# Shaping a nanobody against a Hymenobacter DUF4177 protein

The target is a DUF4177 domain-containing protein from Hymenobacter, possibly a single domain of it.

Target sequence: MFKYFTFSLLLLLSTPGYTTPAVAKATAPATATEQYCIVNAVGQADGKAAIKLVVGNRYISGQLMEAAQVNSCSYEVDALNYLATCGWQVISIVPYQFEQGPGTRYILRRVAQ

Starting nanobody: QVQLVESGGGLVQAGGSLRLSCAASGYTYDHYNMGWFRQAPGKEREGVAAMDTKKDSALYADSVKGRFTISRDKGKNTVYLQMDSLKPEDTATYYCAANAPKMGRRGPQHWGQGTQVTVSS

Predicted complex (target, then binder):
């Protein structure tokens, strides 16, 4: 639930030309961990897409099977809706030129268990 | 009441092979998304292999690609993990896991009790 310090008046010494930034910061647990994944969608004929879920080099409980489900989707909305029910939230949508053709890259985030 | 029972674990020398089986019963849907996980002592459980539910294609952790093969017997609700070129770092308890095809959820819905694989050097 918590967040950021923007530094107070005491920290203005190194910020010439700026007023004190307004920041709301909630108290966070010391080691709250977030997970990220990327969904790449390369456009195909008939409005379908070749869809791949990309995770890091290590799979943590459940992510490999999530990738298998996402990769079976032909429409981006189906993949994103499935991932939403798994606790993922889209935080960035990027038009992207893949080697195979134009498409979209989605960046998703959730709290790690 | 889905039940998953793993078998085929054991002790094997490095470079050897084992084939794990996962017998499934009590399914309430036509098919399930299936996967294999493992947990070594003192480590978190990690995914090893999973099957694509529509294409019968496989996904693998980088650490096992080219050495492990996931497959299934379409008529018998059985999933296999063929493990070749085994290494001591493959030593772990191996678990079969399943998700219902229409349910999105965090992590696998059903787990087996696990089978031990020990690879001696």
């Amino acid at each position: 639930m918590f967040k950021y310090f923007t530094f107070s008046l005491l920290l203005l010494l190194s910020t010439p030309g700026y007023t004190t930034p307004a920041v709301a910061k909630a108290t966070a647990p010391a080691t709250a961990t977030e997970q990220y994944c990327i969904v790449n969608a390369v456009g195909q004929a008939d409005g379908k897409a070749a869809i791949k879920l990309v995770v890091g080099n290590r799979y943590i409980s459940g992510q490999l099977m999530e990738a298998a489900q996402v990769n079976s989707c032909s429409y981006e909305v189906d993949a994103l809706n499935y991932l939403a029910t798994c606790g993922w939230q889209v935080i960035s949508i990027v038009p992207y030129q893949f080697e195979q053709g134009p498409g979209t890259r989605y960046i998703l985030r959730r709290v790690a268990q | 009441q889905v039940q998953l029972v793993e078998s085929g674990g054991g002790l094997v020398q490095a470079g050897g092979s084992l084939r794990l089986s996962c017998a499934a019963s009590g399914y309430t849907y036509d098919h399930y998304n299936m996967g294999w996980f493992r947990q070594a002592p003192g480590k978190e459980r990690e995914g090893v292999a999973a099957m694509d539910t529509k294409k019968d294609s496989a996904l693998y952790a980088d650490s096992v690609k080219g050495r492990f093969t996931i497959s299934r017997d379409k008529g018998k609700n059985t999933v296999y993990l063929q493990m070749d070129s085994l290494k001591p770092e493959d030593t772990a308890t191996y678990y079969c896991a399943a998700n219902a095809p229409k349910m999105g959820r965090r992590g696998p819905q059903h787990w087996g009790q696990g089978t031990q694989v020990t690879v001696s050097s």

Residues are numbered sequentially along each chain, not by an antibody scheme. Every structure and binding outcome here comes from prediction, and nothing has been measured.

The starting binder sits against a target helix. Its framework Phe37, CDR2 Ala50 and CDR3 Asn99 gather around target Met65, while its CDR1 Asn33 hydrogen-bonds to target Gln69. In CDR2, Leu59 rests on target Ala67 and Asp52 on target Ser72. In CDR3, Arg106 lies against target Arg110 and Gln113 and hydrogen-bonds to the backbone of target Val111.

Each trial alters the running best, initially this design, and substitutions carry forward only where stated.

## The CDR3 loop

Does the variant with G104W, R106W and P108N weaken or strengthen the predicted association? It weakens it greatly. Originally, Gly104 grazes target Tyr82, Thr85 and Cys86, Pro108 skims target Met65, and Arg106 holds the Val111 backbone. The variant cannot be placed reliably. Two bulky rings and a lost proline may distort CDR3, but no single substitution can be blamed.

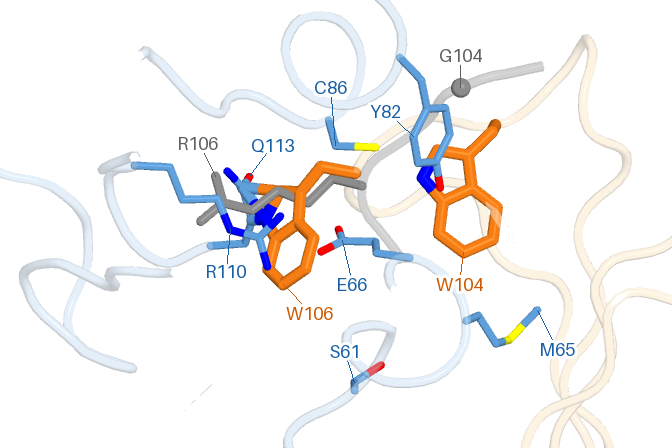
R106W and G104W near target Tyr82, Cys86 and Arg110, with old side chains gray, new ones orange and target residues blue. The close-ups each come from a single predicted structure, whose polar contacts are dashed; some don't hold up in repeat predictions, and the text doesn't count them.

True or false: the A97V, R105K and G107D variant is predicted to outperform the running best? False, it would underperform. These CDR3 positions start with only faint contacts: Ala97 with target Met65, Arg105 with target Glu66, Thr85 and Cys86, and Gly107 with target Gly62. The variant has no dependable placement, so contacts cannot explain the loss.

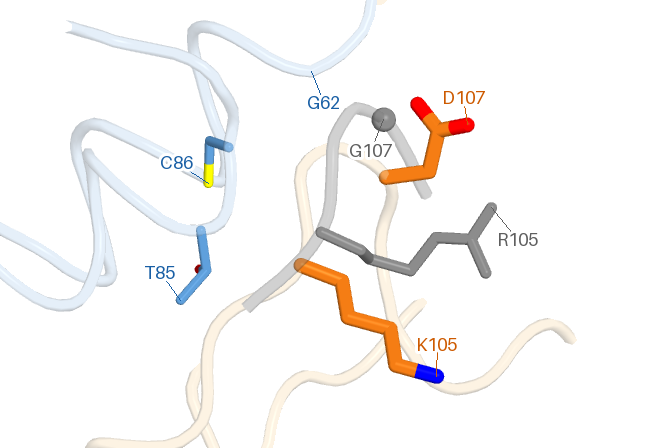
R105K and G107D near target Gly62, Thr85 and Cys86.

## Along the Met65 helix

Is the D52S variant predicted to bind less well than the running best? No, about as well. The CDR2 aspartate rests on target Ser72, whereas the smaller, uncharged serine rests on target Ala68. One modest contact seems to replace another, and Asp52 stays.

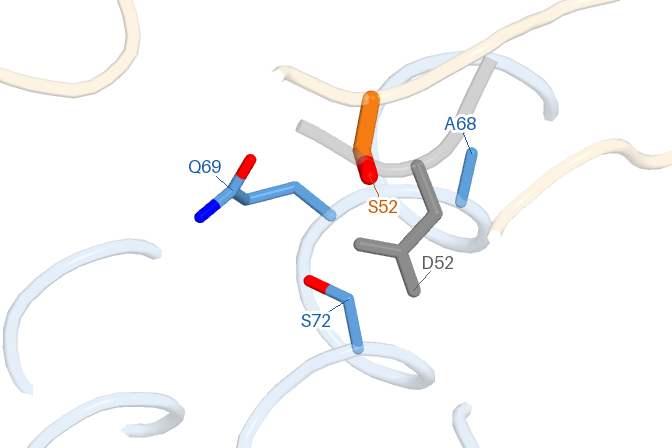
D52S near target Ala68, Gln69 and Ser72, with the old binder laid onto the new pose.

Would A50T, G104S and P108V tighten or loosen the modelled grip? They would loosen it sharply. Ala50 originally nestles against target Leu64 and Met65, while Gly104 and Pro108 lightly touch the target. No trustworthy pose emerges afterward. A branched threonine might crowd that nonpolar spot, though the CDR3 changes could equally be responsible.

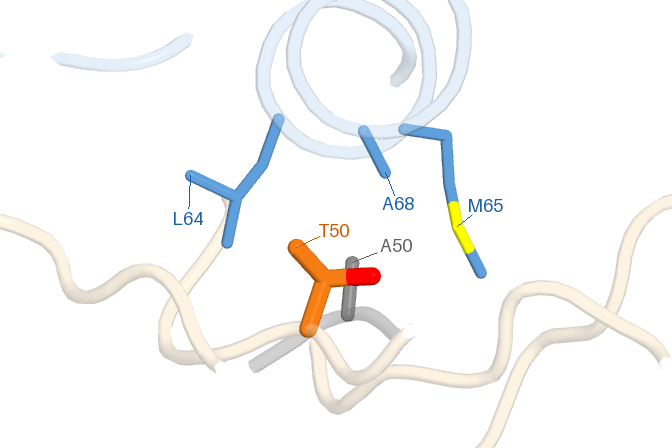
A50T beside target Leu64, Met65 and Ala68.

In the model, does N33V tighten or loosen the complex? It tightens it. The CDR1 asparagine's hydrogen bond to target Gln69 gives way to valine contacts with target Met65, Ala68 and Gln69, although binder Phe37 loses touch with target Ser61. Covering this largely nonpolar stretch of helix is probably worth more than one hydrogen bond. Val33 joins the running best.

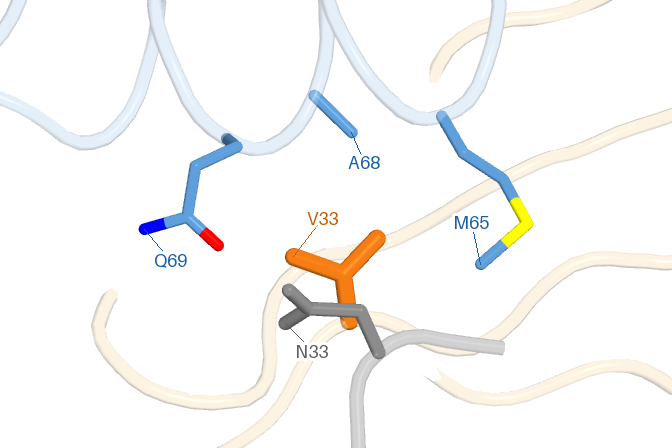
N33V beside target Met65, Ala68 and Gln69.

Is N99R expected to damage binding? It is; binding suffers badly. Asn99 in CDR3 lies against target Met65, and with arginine the binder finds no convincing position. The long, charged side chain may be hard to accommodate in this version of the binder.

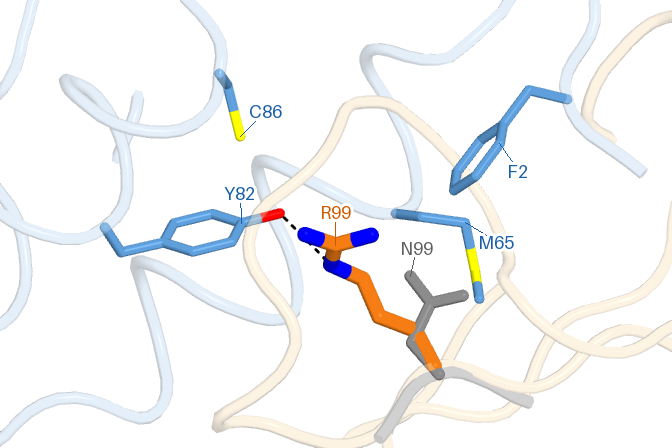
N99R near target Met65, Tyr82 and Cys86.

## CDR2 and its neighboring loops

Do D52T, N99Q and R106E weaken or strengthen the predicted association? They weaken it, and the pose shifts. Thr52 adds target Ala68 to the Ser72 contact, Gln99 keeps target Met65 and hydrogen-bonds to target Tyr82, and binder Arg105 gains target Cys86. Glu106, however, loses all the arginine's lasting contacts. An acid might seem suited to target Arg110, but no salt bridge appears, and the losses may outweigh the gains.

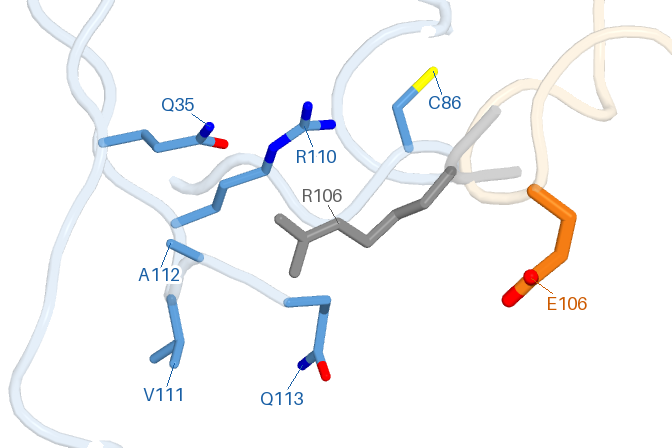
R106E near target Arg110, Val111 and Gln113.

True or false: the V33A, A50G and D52T variant is expected to beat the running best? False, it would fall far short. Ala33 keeps only Met65 of the valine's three target partners. Gly50 merely brushes target Leu64 and Ala68, where alanine sat against Leu64 and Met65. Thr52 moves from target Ser72 to Ala68, and binder Lys55 also loses Ser72. Trimming two nonpolar side chains probably leaves the helix poorly covered.

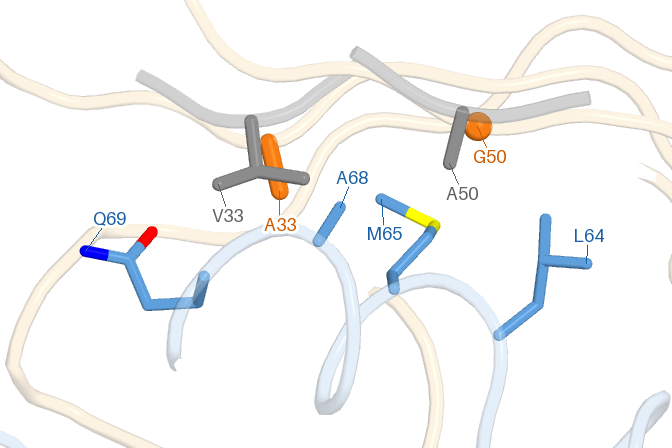
V33A and A50G near target Leu64, Met65, Ala68 and Gln69.

## CDR3 and the region around Arg110

Is the A98N, P101T and R106H variant predicted to bind less well than the running best? Yes, less well. Position 98 grazes target Met65 either way, and Thr101 loses the proline's faint contact with target Gln69. His106 settles on target Thr85 and Cys86, giving up the arginine's contacts, including the Val111 backbone bond. That exchange may contribute to the decline.

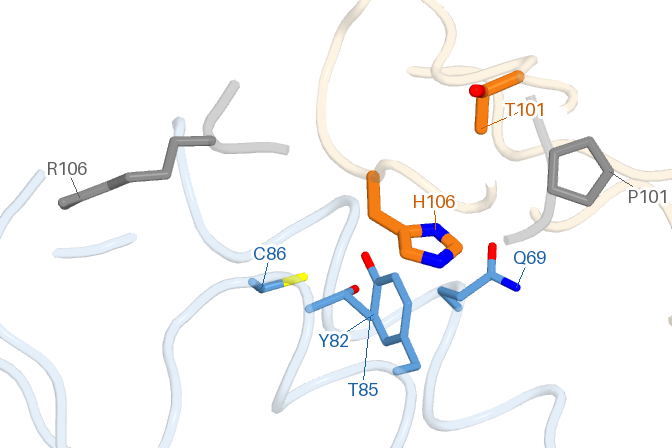
R106H and P101T near target Gln69, Tyr82, Thr85 and Cys86, with the old binder laid onto the new pose.

Would R106W alone tighten or loosen the modelled grip? It would loosen it. Tryptophan removes the positive charge beside target Arg110 and spreads across target Ile60, Gln63, Glu66, Trp88 and Arg110. It also forfeits target Gln113 and the Val111 backbone bond. The broader contact apparently does not repay those losses in this design.

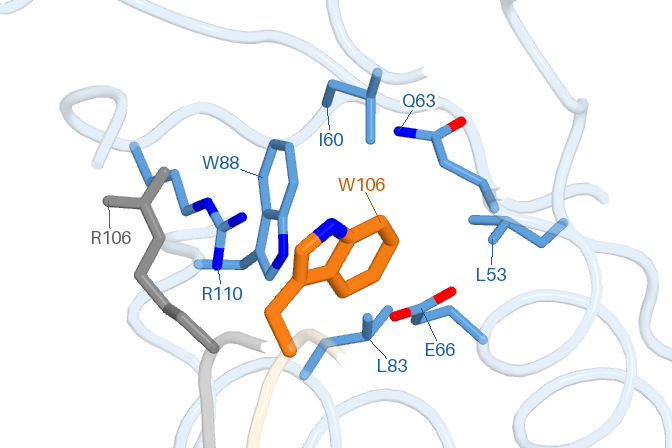
R106W among target Ile60, Gln63, Glu66, Trp88 and Arg110.

In the model, do P101E, K102L and G104T tighten or loosen the complex? They loosen it. Glu101 skims target Gln69 as proline did, Leu102 loses the lysine's slight contact there, and Thr104 grazes only target Thr85. The unchanged binder Arg106 loses its bond to target Val111, suggesting that the substitutions disturb the loop farther along.

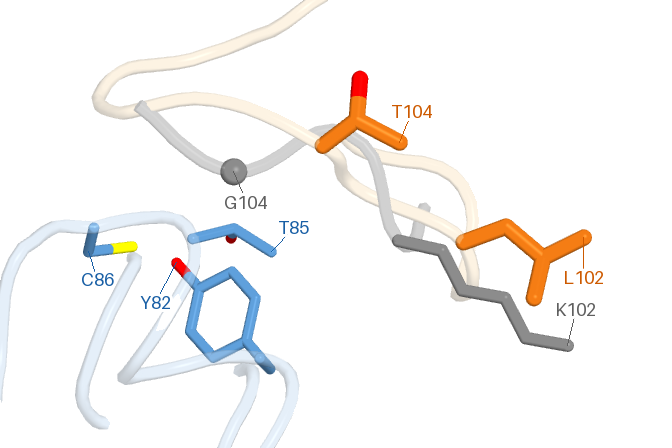
K102L and G104T near target Tyr82, Thr85 and Cys86.

## The CDR2 side of the helix

Are L59D, A97V and P101Q expected to damage binding? They are; binding suffers severely. In the running best, Leu59 covers target Ala67 and Ala68, Ala97 meets target Met65, and Pro101 brushes target Gln69. The variant's placement is too uncertain to read. Two alanines offer an aspartate no charge partner, a plausible cause that this trial does not isolate.

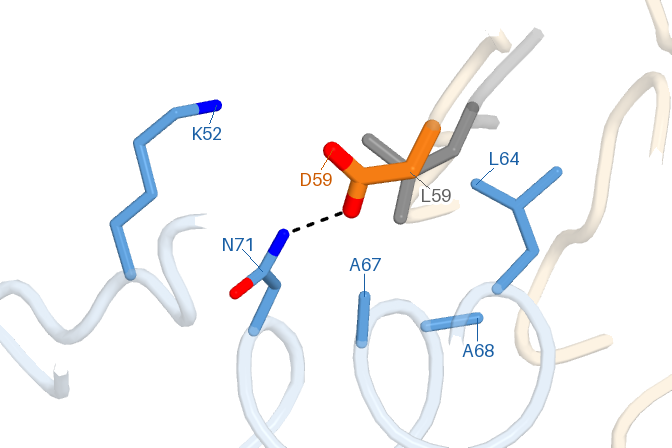
L59D near target Leu64, Ala67 and Ala68.

With Val33 now present, does D52S weaken or strengthen the predicted association? It strengthens it. Serine only lightly touches target Ala68 and Ser72, but binder Lys54 now rests on Ser72, as the aspartate did. A smaller, neutral residue may let CDR2 settle better. The same substitution tied alongside Asn33, so its benefit appears to depend on context. Ser52 carries forward.

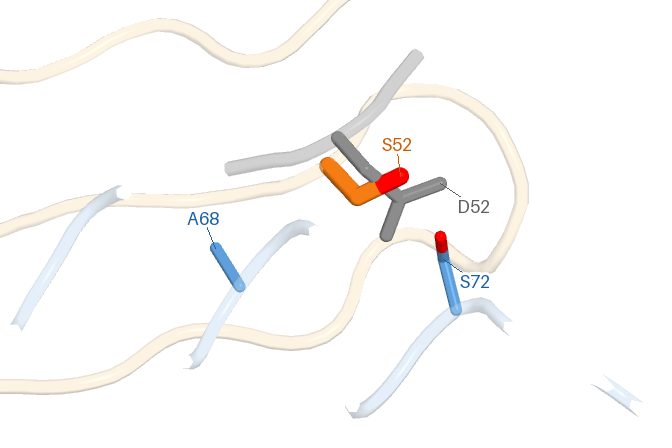
D52S beside target Ala68 and Ser72.

## CDR3 and the Tyr82 to Cys86 surface

True or false: the R106P variant is predicted to outperform the running best? False, it would underperform. Proline keeps target Arg110 and Gln113 but loses Ala112 and cannot donate the hydrogen bond to Val111. Binder Lys55 gains a bond to the backbone of target Cys73, while binder Ala97 leaves target Met65. The losses seem to dominate here.

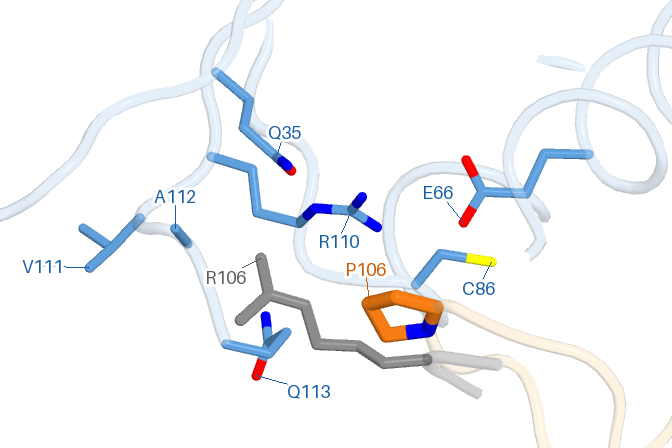
R106P near target Arg110, Val111, Ala112 and Gln113.

With Ser52 in place, is the N99R variant predicted to bind less well than the running best? Yes, far less well. Arginine leaves the asparagine's partner, target Met65, to lie against and hydrogen-bond with target Tyr82. Binder Lys54 loses target Ser72, and binder Ala97 loses Met65. The new bond apparently cannot make up for the reduced hold on the helix.

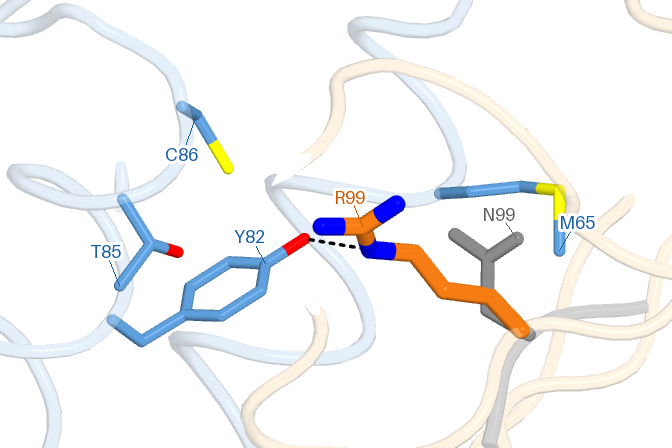
N99R near target Met65, Tyr82, Thr85 and Cys86.

Would T53A, N99R and R106P together tighten or loosen the modelled grip? They would tighten it, and all three carry forward. In CDR2, Thr53 makes no lasting contact, but the backbone of Ala53 hydrogen-bonds to target Gln69. Arg99 trades target Met65 for hydrogen bonds to target Tyr82 and both the side chain and backbone of Thr85. Pro106 lies on target Cys86 and Gln113, leaving Arg110, Val111 and Ala112.

Binder Val33 also gains target Tyr82, Ser52 meets target Gln69, and Lys55 bonds to the backbone of target Ser72, although the Lys54 and Ala97 contacts lapse. N99R and R106P each fare worse alone, so the combination may allow a fit that neither reaches separately. T53A is never tried alone, leaving its share unknown.

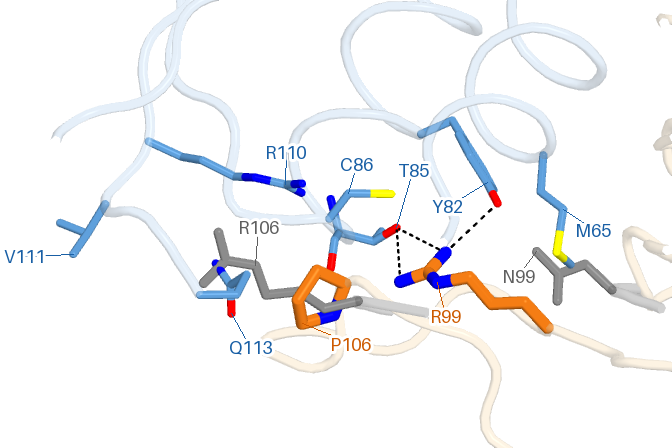
R106P and N99R near target Tyr82, Thr85, Cys86 and Gln113.

In the model, do M34V, G104R and G107Q tighten or loosen the complex? They loosen it. Position 34 in CDR1 skims target Met65 either way, Arg104 adds a faint touch of target Ala84 to the glycine's Thr85, and position 107 stays unengaged. These contacts do not explain the decline, though CDR3 may need its glycines to bend.

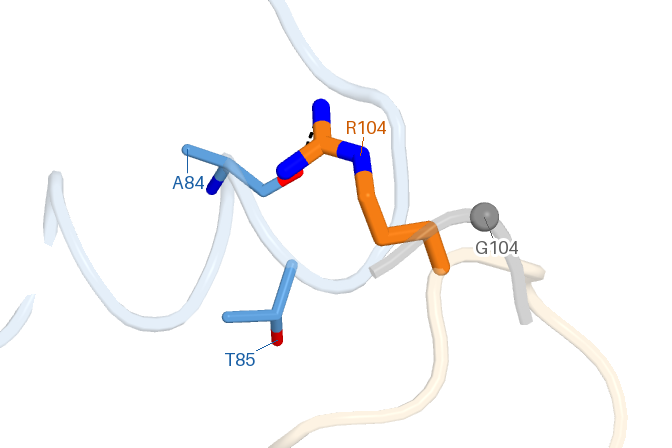
G104R near target Ala84 and Thr85.

Is P101G expected to damage binding? It isn't; binding is about the same. Proline lies against target Tyr82 and Thr85, which glycine only brushes, while binder Pro106 gains target Arg110. The changes may offset each other, and Pro101 stays.

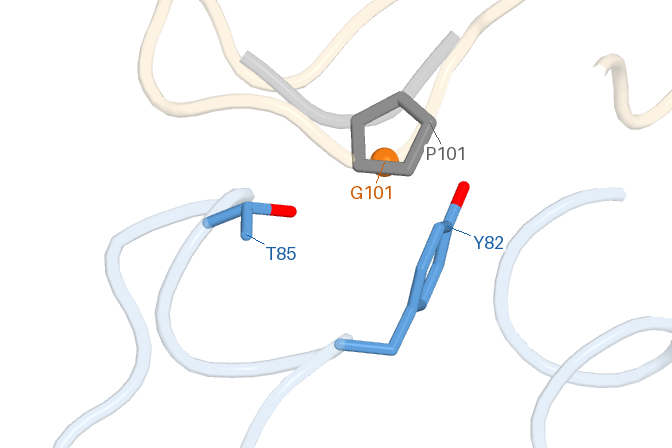
P101G beside target Tyr82 and Thr85.

## What the target wants from a binder

The best design overall carries N33V, D52S, T53A, N99R and R106P. It is predicted to bind far better than the start, with moderate confidence in the interface.

Final sequence: QVQLVESGGGLVQAGGSLRLSCAASGYTYDHYVMGWFRQAPGKEREGVAAMSAKKDSALYADSVKGRFTISRDKGKNTVYLQMDSLKPEDTATYYCAARAPKMGRPGPQHWGQGTQVTVSS

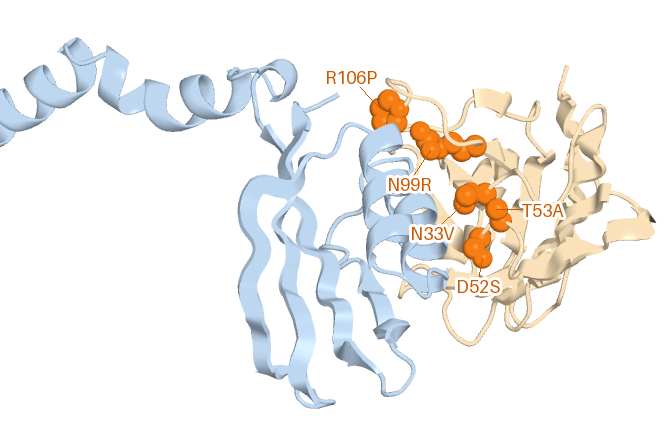
The final complex, with the target pale blue, the binder pale orange and side chains that differ from the start as orange spheres.

The predictions favor nonpolar cover for target Leu64, Met65, Ala67 and Ala68, supplied by binder Val33, Phe37, Ala50, Leu59 and Pro108. Around target Gln69, Ser72 and Ser74, they favor small residues at binder positions 52 and 53, with hydrogen bonds from the Ala53 backbone and Lys55. Target Tyr82 and Thr85 accept hydrogen bonds from binder Arg99, with Pro106 against target Cys86 and Gln113, but these two help only as a set with Ala53.

The predictions discourage shrinking positions 33 and 50 together, or introducing Arg99, Pro106 or Trp106 alone. Variants that put a charge at 59 or replace the glycines at 104 and 107 also fare worse, though always alongside other substitutions. Extra contact is no advantage in these models when it costs the hold elsewhere.